Interviewer: The target is a rhodanese-like domain-containing protein from Actinomycetota.

Target sequence: MATEVSIDDLADAINHGAYVLDVREQEEYDEAHVPGVVLIPLGELEQRINEVEDGSRVFVICRSGARSLKGADILEANGIDAVSVAGGTMGWIDSGRATE

Starting nanobody, numbered sequentially: EVQLVESGGGLVQPGGSLRLSCAASDYISSFRAVGWYRQAPGKGREFVAAINSRDRTAYADSVKGRFTISRDNSKNTVYLQMNSLRAEDTAVYYCAARVRRNRGRPYWGQGTQVTVSS

Here is the predicted structure of the unmutated complex.
Amino acid sequence: MATEVSIDDLADAINHGAYVLDVREQEEYDEAHVPGVVLIPLGELEQRINEVEDGSRVFVICRSGARSLKGADILEANGIDAVSVAGGTMGWIDSGRATE
Amino acid sequence: EVQLVESGGGLVQPGGSLRLSCAASDYISSFRAVGWYRQAPGKGREFVAAINSRDRTAYADSVKGRFTISRDNSKNTVYLQMNSLRAEDTAVYYCAARVRRNRGRPYWGQGTQVTVSS
């Protein structure tokens, strides 16, 4: 099972240039998303795995944390160091941080 | 430099089985992950299965329950056991290895043809 990190951990990581992968659907992304995330819907991730940058730890986010755990597991099986953001985009918004 | 050679492809009837092998020129125990991809005529290359250095696996939904990826470090080989084959599994199957973080794109084999036909 993939490692989970907090919204605060994500915010700190973003301030240091982290690669963040959003595995929600396009419609969810269009409504609001964490600034600078790359979108690959979970159902497409396995087929698009070579699009994911694997230079450093990938932070995987979804709506509330469930899909991102699976996304992180897919990345790890493919040799990409990945963690799941607990609380997801909802947690990010609830923390009062900006979205795009 | 890593070389990967796929083998085990062939012609098989629907419902049949094949076992693909991916032999590596370097120790697979040091690879971050090895995966199988496939490409049917006129389509893009699609993910099939992957296994990492700790034996964690992932499978495309279309093959779950039918295909099993495994590795044998002593033979320096990764396998794809394909059961219950269907016409839509017809493709060239490629092995790919992720050896280094970031700066290395995956190393690719040349592919082996799998044809599922009556």

Designer: Every structure and binding effect discussed here is inferred by computation, not observed.

Interviewer: The first candidate changes the binder's alanine 58 to glutamine, in CDR2. How does it fare?

Designer: It ranks worse than the starting design, which remains the parent. Ala58 only grazes the target's Ile74 and Ala77, and with glutamine the binding position becomes uncertain. There may be too little room for a longer, polar side chain.

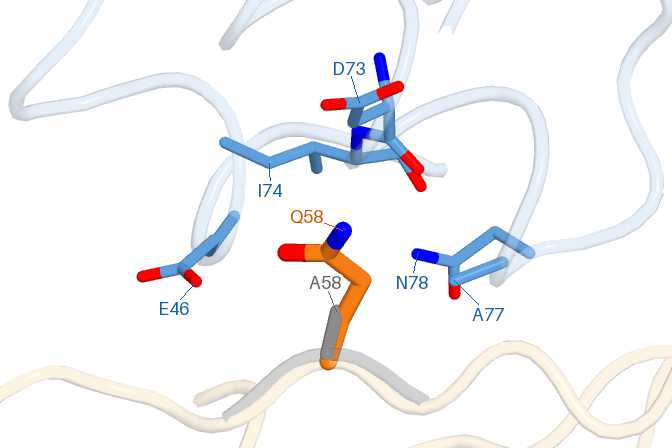
Alanine 58 to glutamine on the parent's pose, near target Ile74 and Ala77, with the old side chain gray, the new one orange and target residues blue. Throughout, dashed lines are the polar contacts of just the one model drawn; the text counts only contacts that most of the models share.

Interviewer: What about arginine 32 to phenylalanine, alanine 33 to arginine and asparagine 102 to tyrosine?

Designer: Together they are predicted to be very harmful, leaving no reliable pose. In the parent, Arg32 forms a salt bridge with the target's Asp54 and a hydrogen bond to its Gly79 backbone. Ala33 rests against target Asn78, and Asn102 against Gly55. Phenylalanine cannot replace arginine's polar bonds, but any of these changes could be responsible.

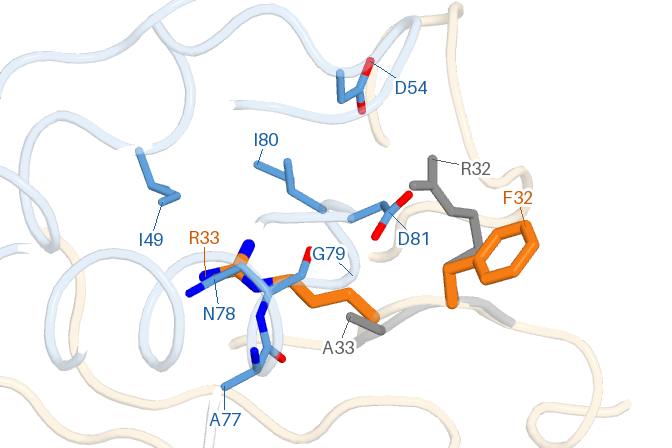
Arginine 32 to phenylalanine and alanine 33 to arginine on the parent's pose, near target Asp54, Asn78 and Gly79.

Interviewer: And asparagine 52 to histidine, tyrosine 59 to proline and arginine 98 to isoleucine?

Designer: That candidate ranks far worse and cannot be placed with confidence. Asn52 hydrogen-bonds to the target's Glu76 backbone, while Tyr59 merely brushes target Glu46. Arg98, in CDR3, pairs with target Asp54 and hydrogen-bonds to Asn50 and the Asn78 backbone. Isoleucine can do none of that, though proline might also distort the binder's strand.

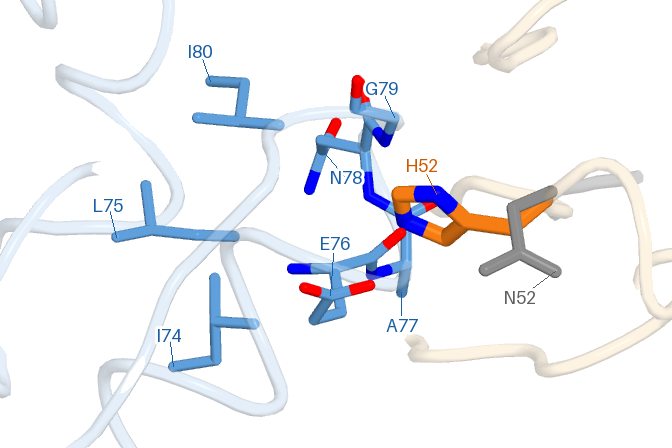
Asparagine 52 to histidine on the parent's pose, near target Glu76 and Ala77.

Interviewer: What does arginine 105 to tyrosine do, in CDR3?

Designer: It ranks better and becomes the parent. Arg105 has no lasting contact, whereas Tyr105 lies against the target's Ile49 and Asn78, hydrogen-bonds to Asn78, and bonds through its backbone to Asn50. A ring with a polar tip seems to suit this partly greasy, partly polar patch, even though the binder's Arg32 loses its salt bridge.

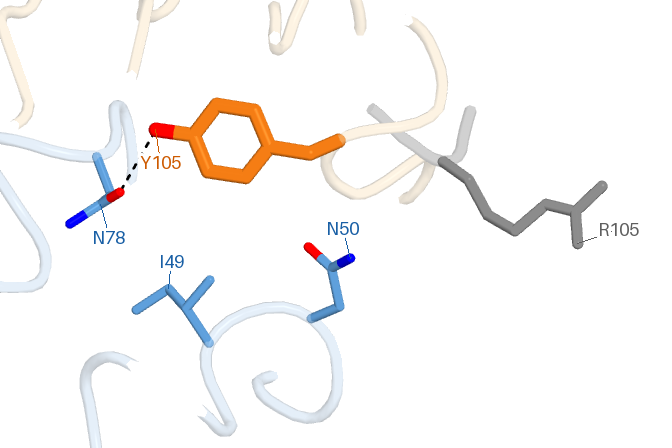
Arginine 105 to tyrosine, with the old binder laid onto the new pose, near target Ile49, Asn50 and Asn78.

Interviewer: Now take tyrosine 59 to tryptophan, glycine 104 to proline and tyrosine 105 to valine.

Designer: The combination is far inferior by the score. None of the new residues holds a contact, so Tyr105's interactions vanish, along with light touches on target Glu46 and Asn50. The binder's Arg32 regains its salt bridge and Arg56 bonds to the target's Met1 backbone, evidently without compensating. Valine's short reach is a plausible cause, but it is not isolated.

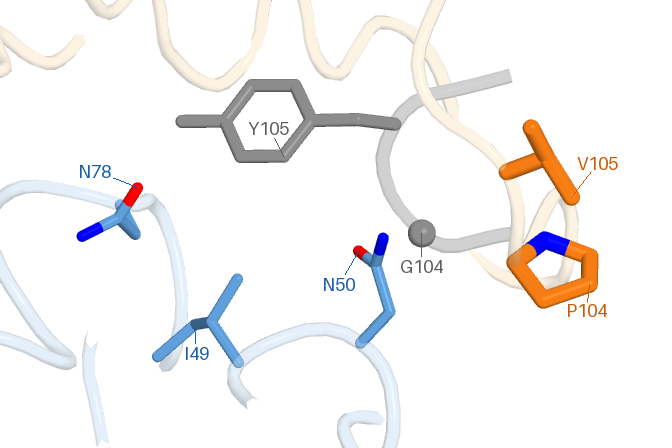
Tyrosine 105 to valine and glycine 104 to proline, near target Ile49, Asn50 and Asn78.

Interviewer: How about arginine 98 to phenylalanine alone?

Designer: It ranks far worse, with no dependable pose. In this parent, Arg98 pairs with target Asp54, bonds to the Asn78 backbone and leans on Ile80. A ring could offer nonpolar contact but neither charge nor hydrogen bonds, so those are probably what this position needs.

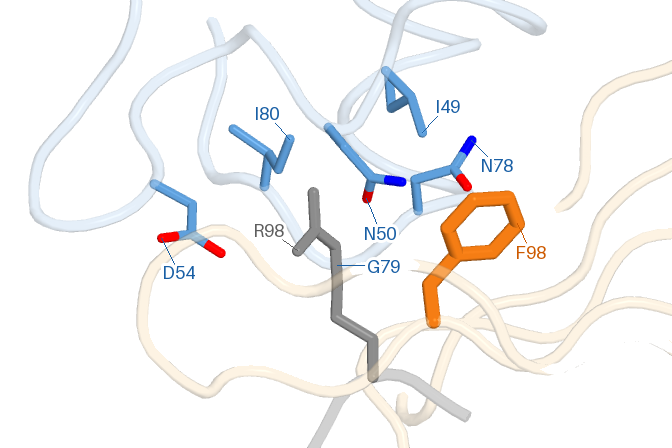
Arginine 98 to phenylalanine, near target Asp54, Asn78 and Ile80.

Interviewer: And proline 106 to aspartate?

Designer: This change is predicted to be helpful, and it is carried forward. Neither residue keeps contact with the target, although the binder's Arg32 recovers its salt bridge to target Asp54. Removing proline may let CDR3 settle differently, but the contacts at this position offer no explanation.

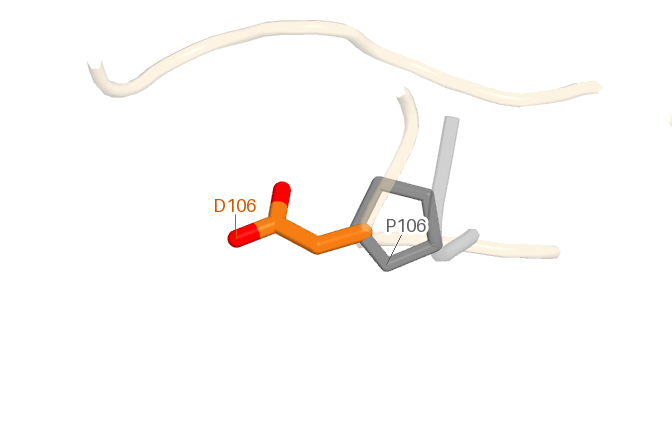
Proline 106 to aspartate, with no target residue close enough to draw.

Interviewer: What happens with glycine 104 to proline by itself?

Designer: It ranks worse, so glycine stays. Proline presses on the target's Asn50, which glycine only skims, and the binder's Arg45 and Arg101 gain hydrogen bonds involving target Gln47 and Gly55, respectively. However, Arg98 loses its bond to Asn50. That loss, or a stiffer loop, may outweigh the added contacts.

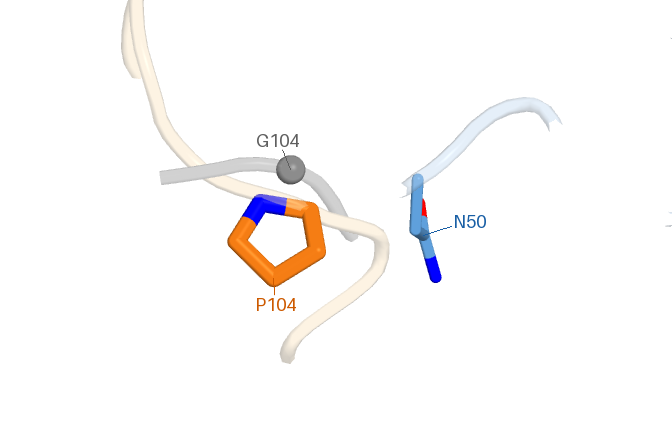
Glycine 104 to proline, beside target Asn50.

Interviewer: What about its neighbor, arginine 103 to leucine?

Designer: That is predicted to be harmless but brings no gain, so the parent stands. Arg103 only just reaches target Asp54, and leucine makes no lasting contact. The binder's Arg32 also slips off target Gly79. An arginine that is merely near an acid apparently contributes little.

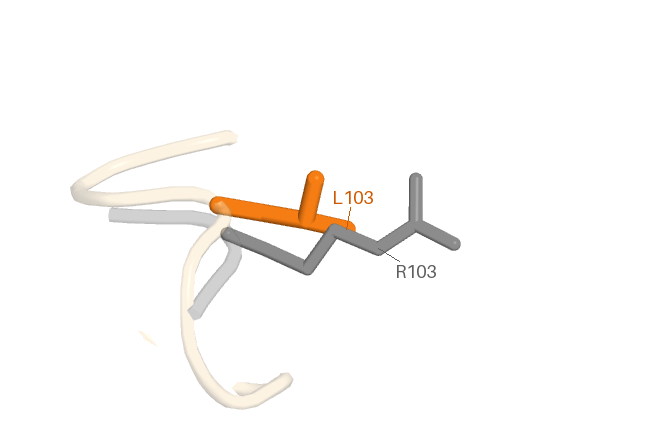
Arginine 103 to leucine, with no target residue close enough to draw.

Interviewer: Consider phenylalanine 31 to methionine, arginine 56 to serine and tyrosine 59 to asparagine.

Designer: This candidate is superior by the score, and all three changes enter the parent. Position 31 stays out of contact, and 59 still brushes target Glu46. Ser56 gives up arginine's salt bridges to target Asp73 and Glu76 and just grazes Ala77. Elsewhere, the binder's Arg54 gains a salt bridge to Glu76, Arg32 bonds to the target's Asp54 backbone, and Arg101 settles against Gly55. No single change can take the credit.

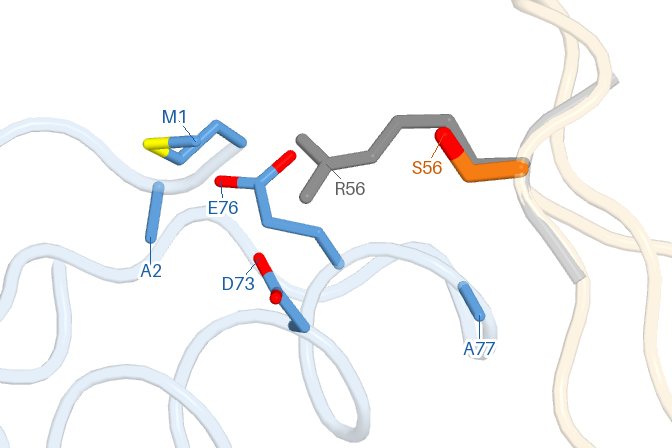
Arginine 56 to serine, near target Asp73, Glu76 and Ala77.

Interviewer: What if we reverse one, serine 56 to arginine?

Designer: It ranks about the same, and serine stays. The salt bridges to target Asp73 and Glu76 return without benefit, perhaps because exposed charges are equally well satisfied by water. This suggests the previous gain owes more to Met31, Asn59 or both.

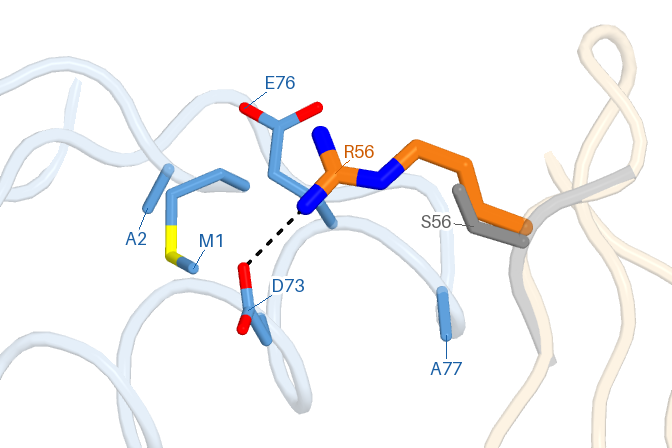
Serine 56 to arginine, near target Asp73 and Glu76.

Interviewer: How do alanine 50 to threonine, arginine 98 to leucine and arginine 101 to tyrosine fare?

Designer: They are predicted to be very harmful, and the pose becomes unreliable. In the parent, Ala50 sits against target Asn78, and Arg101 bonds to the Asp54 backbone and touches Gly55. Leucine removes Arg98's polar links to target Asn50, Asp54 and Asn78. Given the phenylalanine result, that could suffice, though the other changes may contribute.

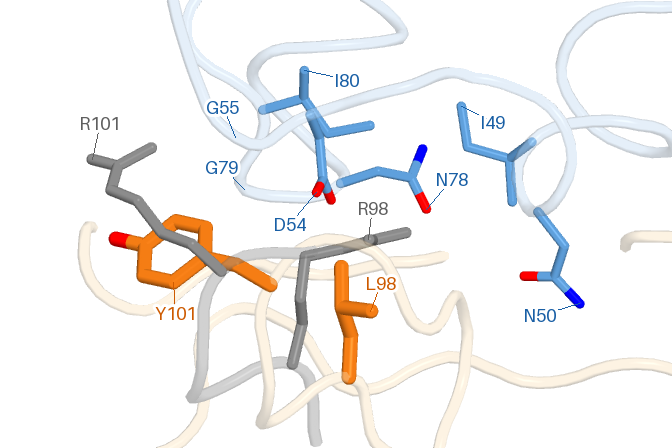
Arginine 98 to leucine and arginine 101 to tyrosine, near target Asn50, Asp54, Gly55 and Asn78.

Interviewer: And arginine 54 to glycine, glycine 104 to phenylalanine and tyrosine 105 to isoleucine?

Designer: The candidate ranks far worse. The binder loses Arg54's salt bridge to target Glu76 and Tyr105's hydrogen bond to Asn78. Phe104 lies against target Asn50, which Ile105 scarcely reaches, while the binder's Arg32, Arg98 and Arg101 all shed contacts. Trading polar bonds for nonpolar bulk seems unsuitable here, though the blame cannot be divided.

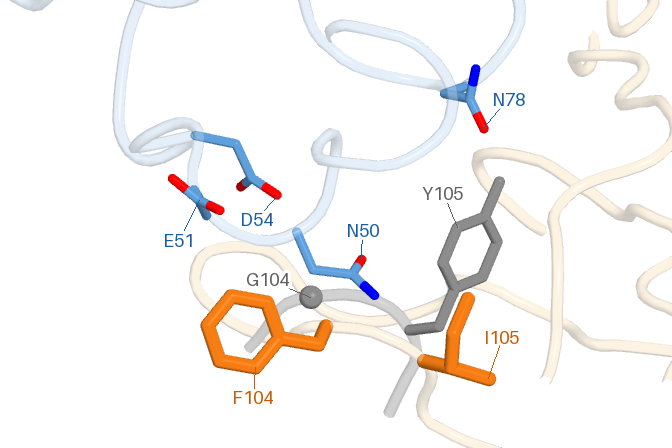
Tyrosine 105 to isoleucine and glycine 104 to phenylalanine, near target Asn50 and Asn78.

Interviewer: What does alanine 33 to arginine do on its own?

Designer: It is far inferior by the score, with no trustworthy placement. Ala33 fits against the target's Asn78, where a long, charged side chain probably has no room. This change alone might therefore account for the second candidate's result.

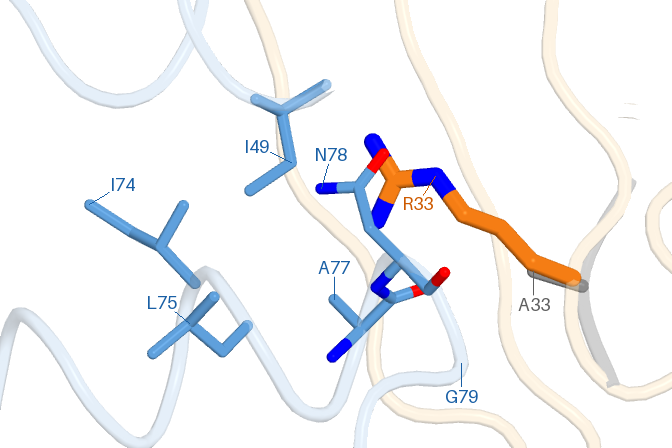
Alanine 33 to arginine on the parent's pose, near target Asn78.

Interviewer: Take arginine 32 to tyrosine, asparagine 52 to methionine and tyrosine 105 to asparagine.

Designer: Together they rank far worse, and no clear pose emerges. Tyrosine cannot form Arg32's salt bridge to target Asp54, and methionine's side chain cannot donate Asn52's hydrogen bond to the Glu76 backbone. Asparagine at 105 is polar but may fall short of target Asn78. Any of these could matter.

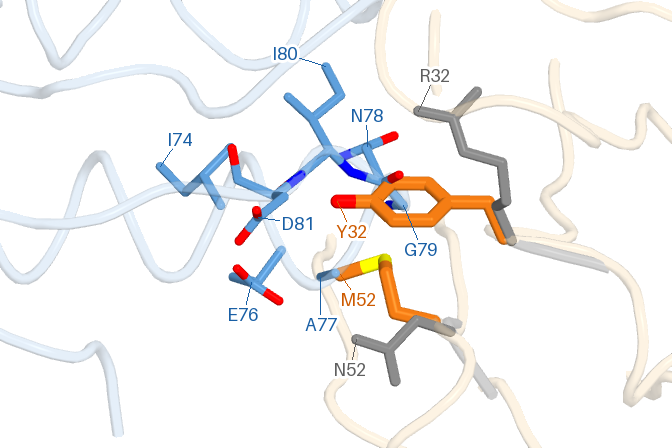
Arginine 32 to tyrosine and asparagine 52 to methionine on the parent's pose, near target Glu76, Ala77 and Gly79.

Interviewer: And arginine 32 to proline, isoleucine 51 to tryptophan and tyrosine 105 to aspartate?

Designer: This set is predicted to be very harmful, again leaving the placement uncertain. Proline cannot supply Arg32's bonds to target Asp54 and Gly79, and aspartate lacks Tyr105's reach toward Asn78. Ile51 hardly meets target Ala77, so tryptophan might instead disturb the nanobody's own packing. These effects cannot be separated.

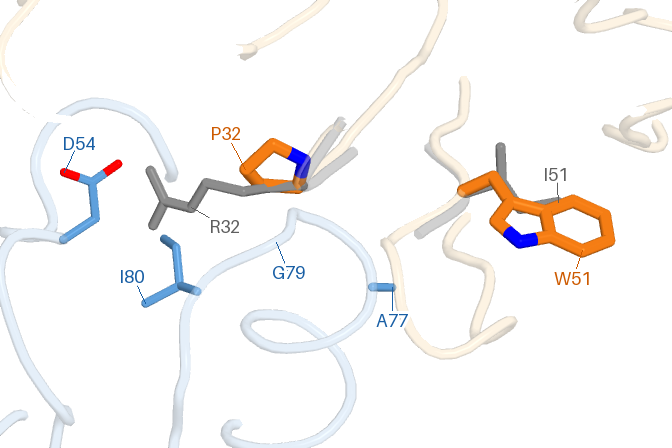
Arginine 32 to proline and isoleucine 51 to tryptophan on the parent's pose, near target Asp54, Ala77 and Gly79.

Interviewer: Which design is best overall?

Designer: The parent carrying Met31, Ser56, Asn59, Tyr105 and Asp106. It ranks far better than the start, and its predicted interface is moderately confident.

Final sequence: EVQLVESGGGLVQPGGSLRLSCAASDYISSMRAVGWYRQAPGKGREFVAAINSRDSTANADSVKGRFTISRDNSKNTVYLQMNSLRAEDTAVYYCAARVRRNRGYDYWGQGTQVTVSS

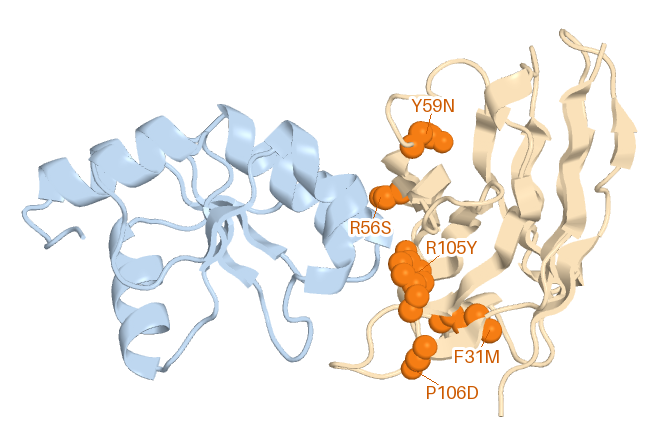
The whole final complex, with the target pale blue, the binder pale orange and side chains that differ from the start as orange spheres.

Interviewer: So what does this target want from a binder?

Designer: The predictions favor positive charge and hydrogen-bond donors aimed at the target's Asp54 and the backbone of Asn78 and Gly79. The binder's Arg98 is the clearest case. Arg32 shares that job, although it is only replaced alongside other changes. Around target Asn78, they favor a small residue at 33 and a tyrosine at 105 that reaches in to hydrogen-bond.

Supporting contacts, less well isolated, come from the binder's Ala50 on target Asn78, Asn52 and Arg54 on Glu76, Arg101 and Asn102 on Asp54 and Gly55, and framework Phe47 on Glu46 and Gln47.

The predictions disfavor nonpolar replacements at 98, arginine at 33, glutamine at 58 and proline at 104. Arginine appears optional at 56 and 103, while aspartate is preferred to proline at 106 without touching the target. Extra contacts alone do not make a candidate rank better.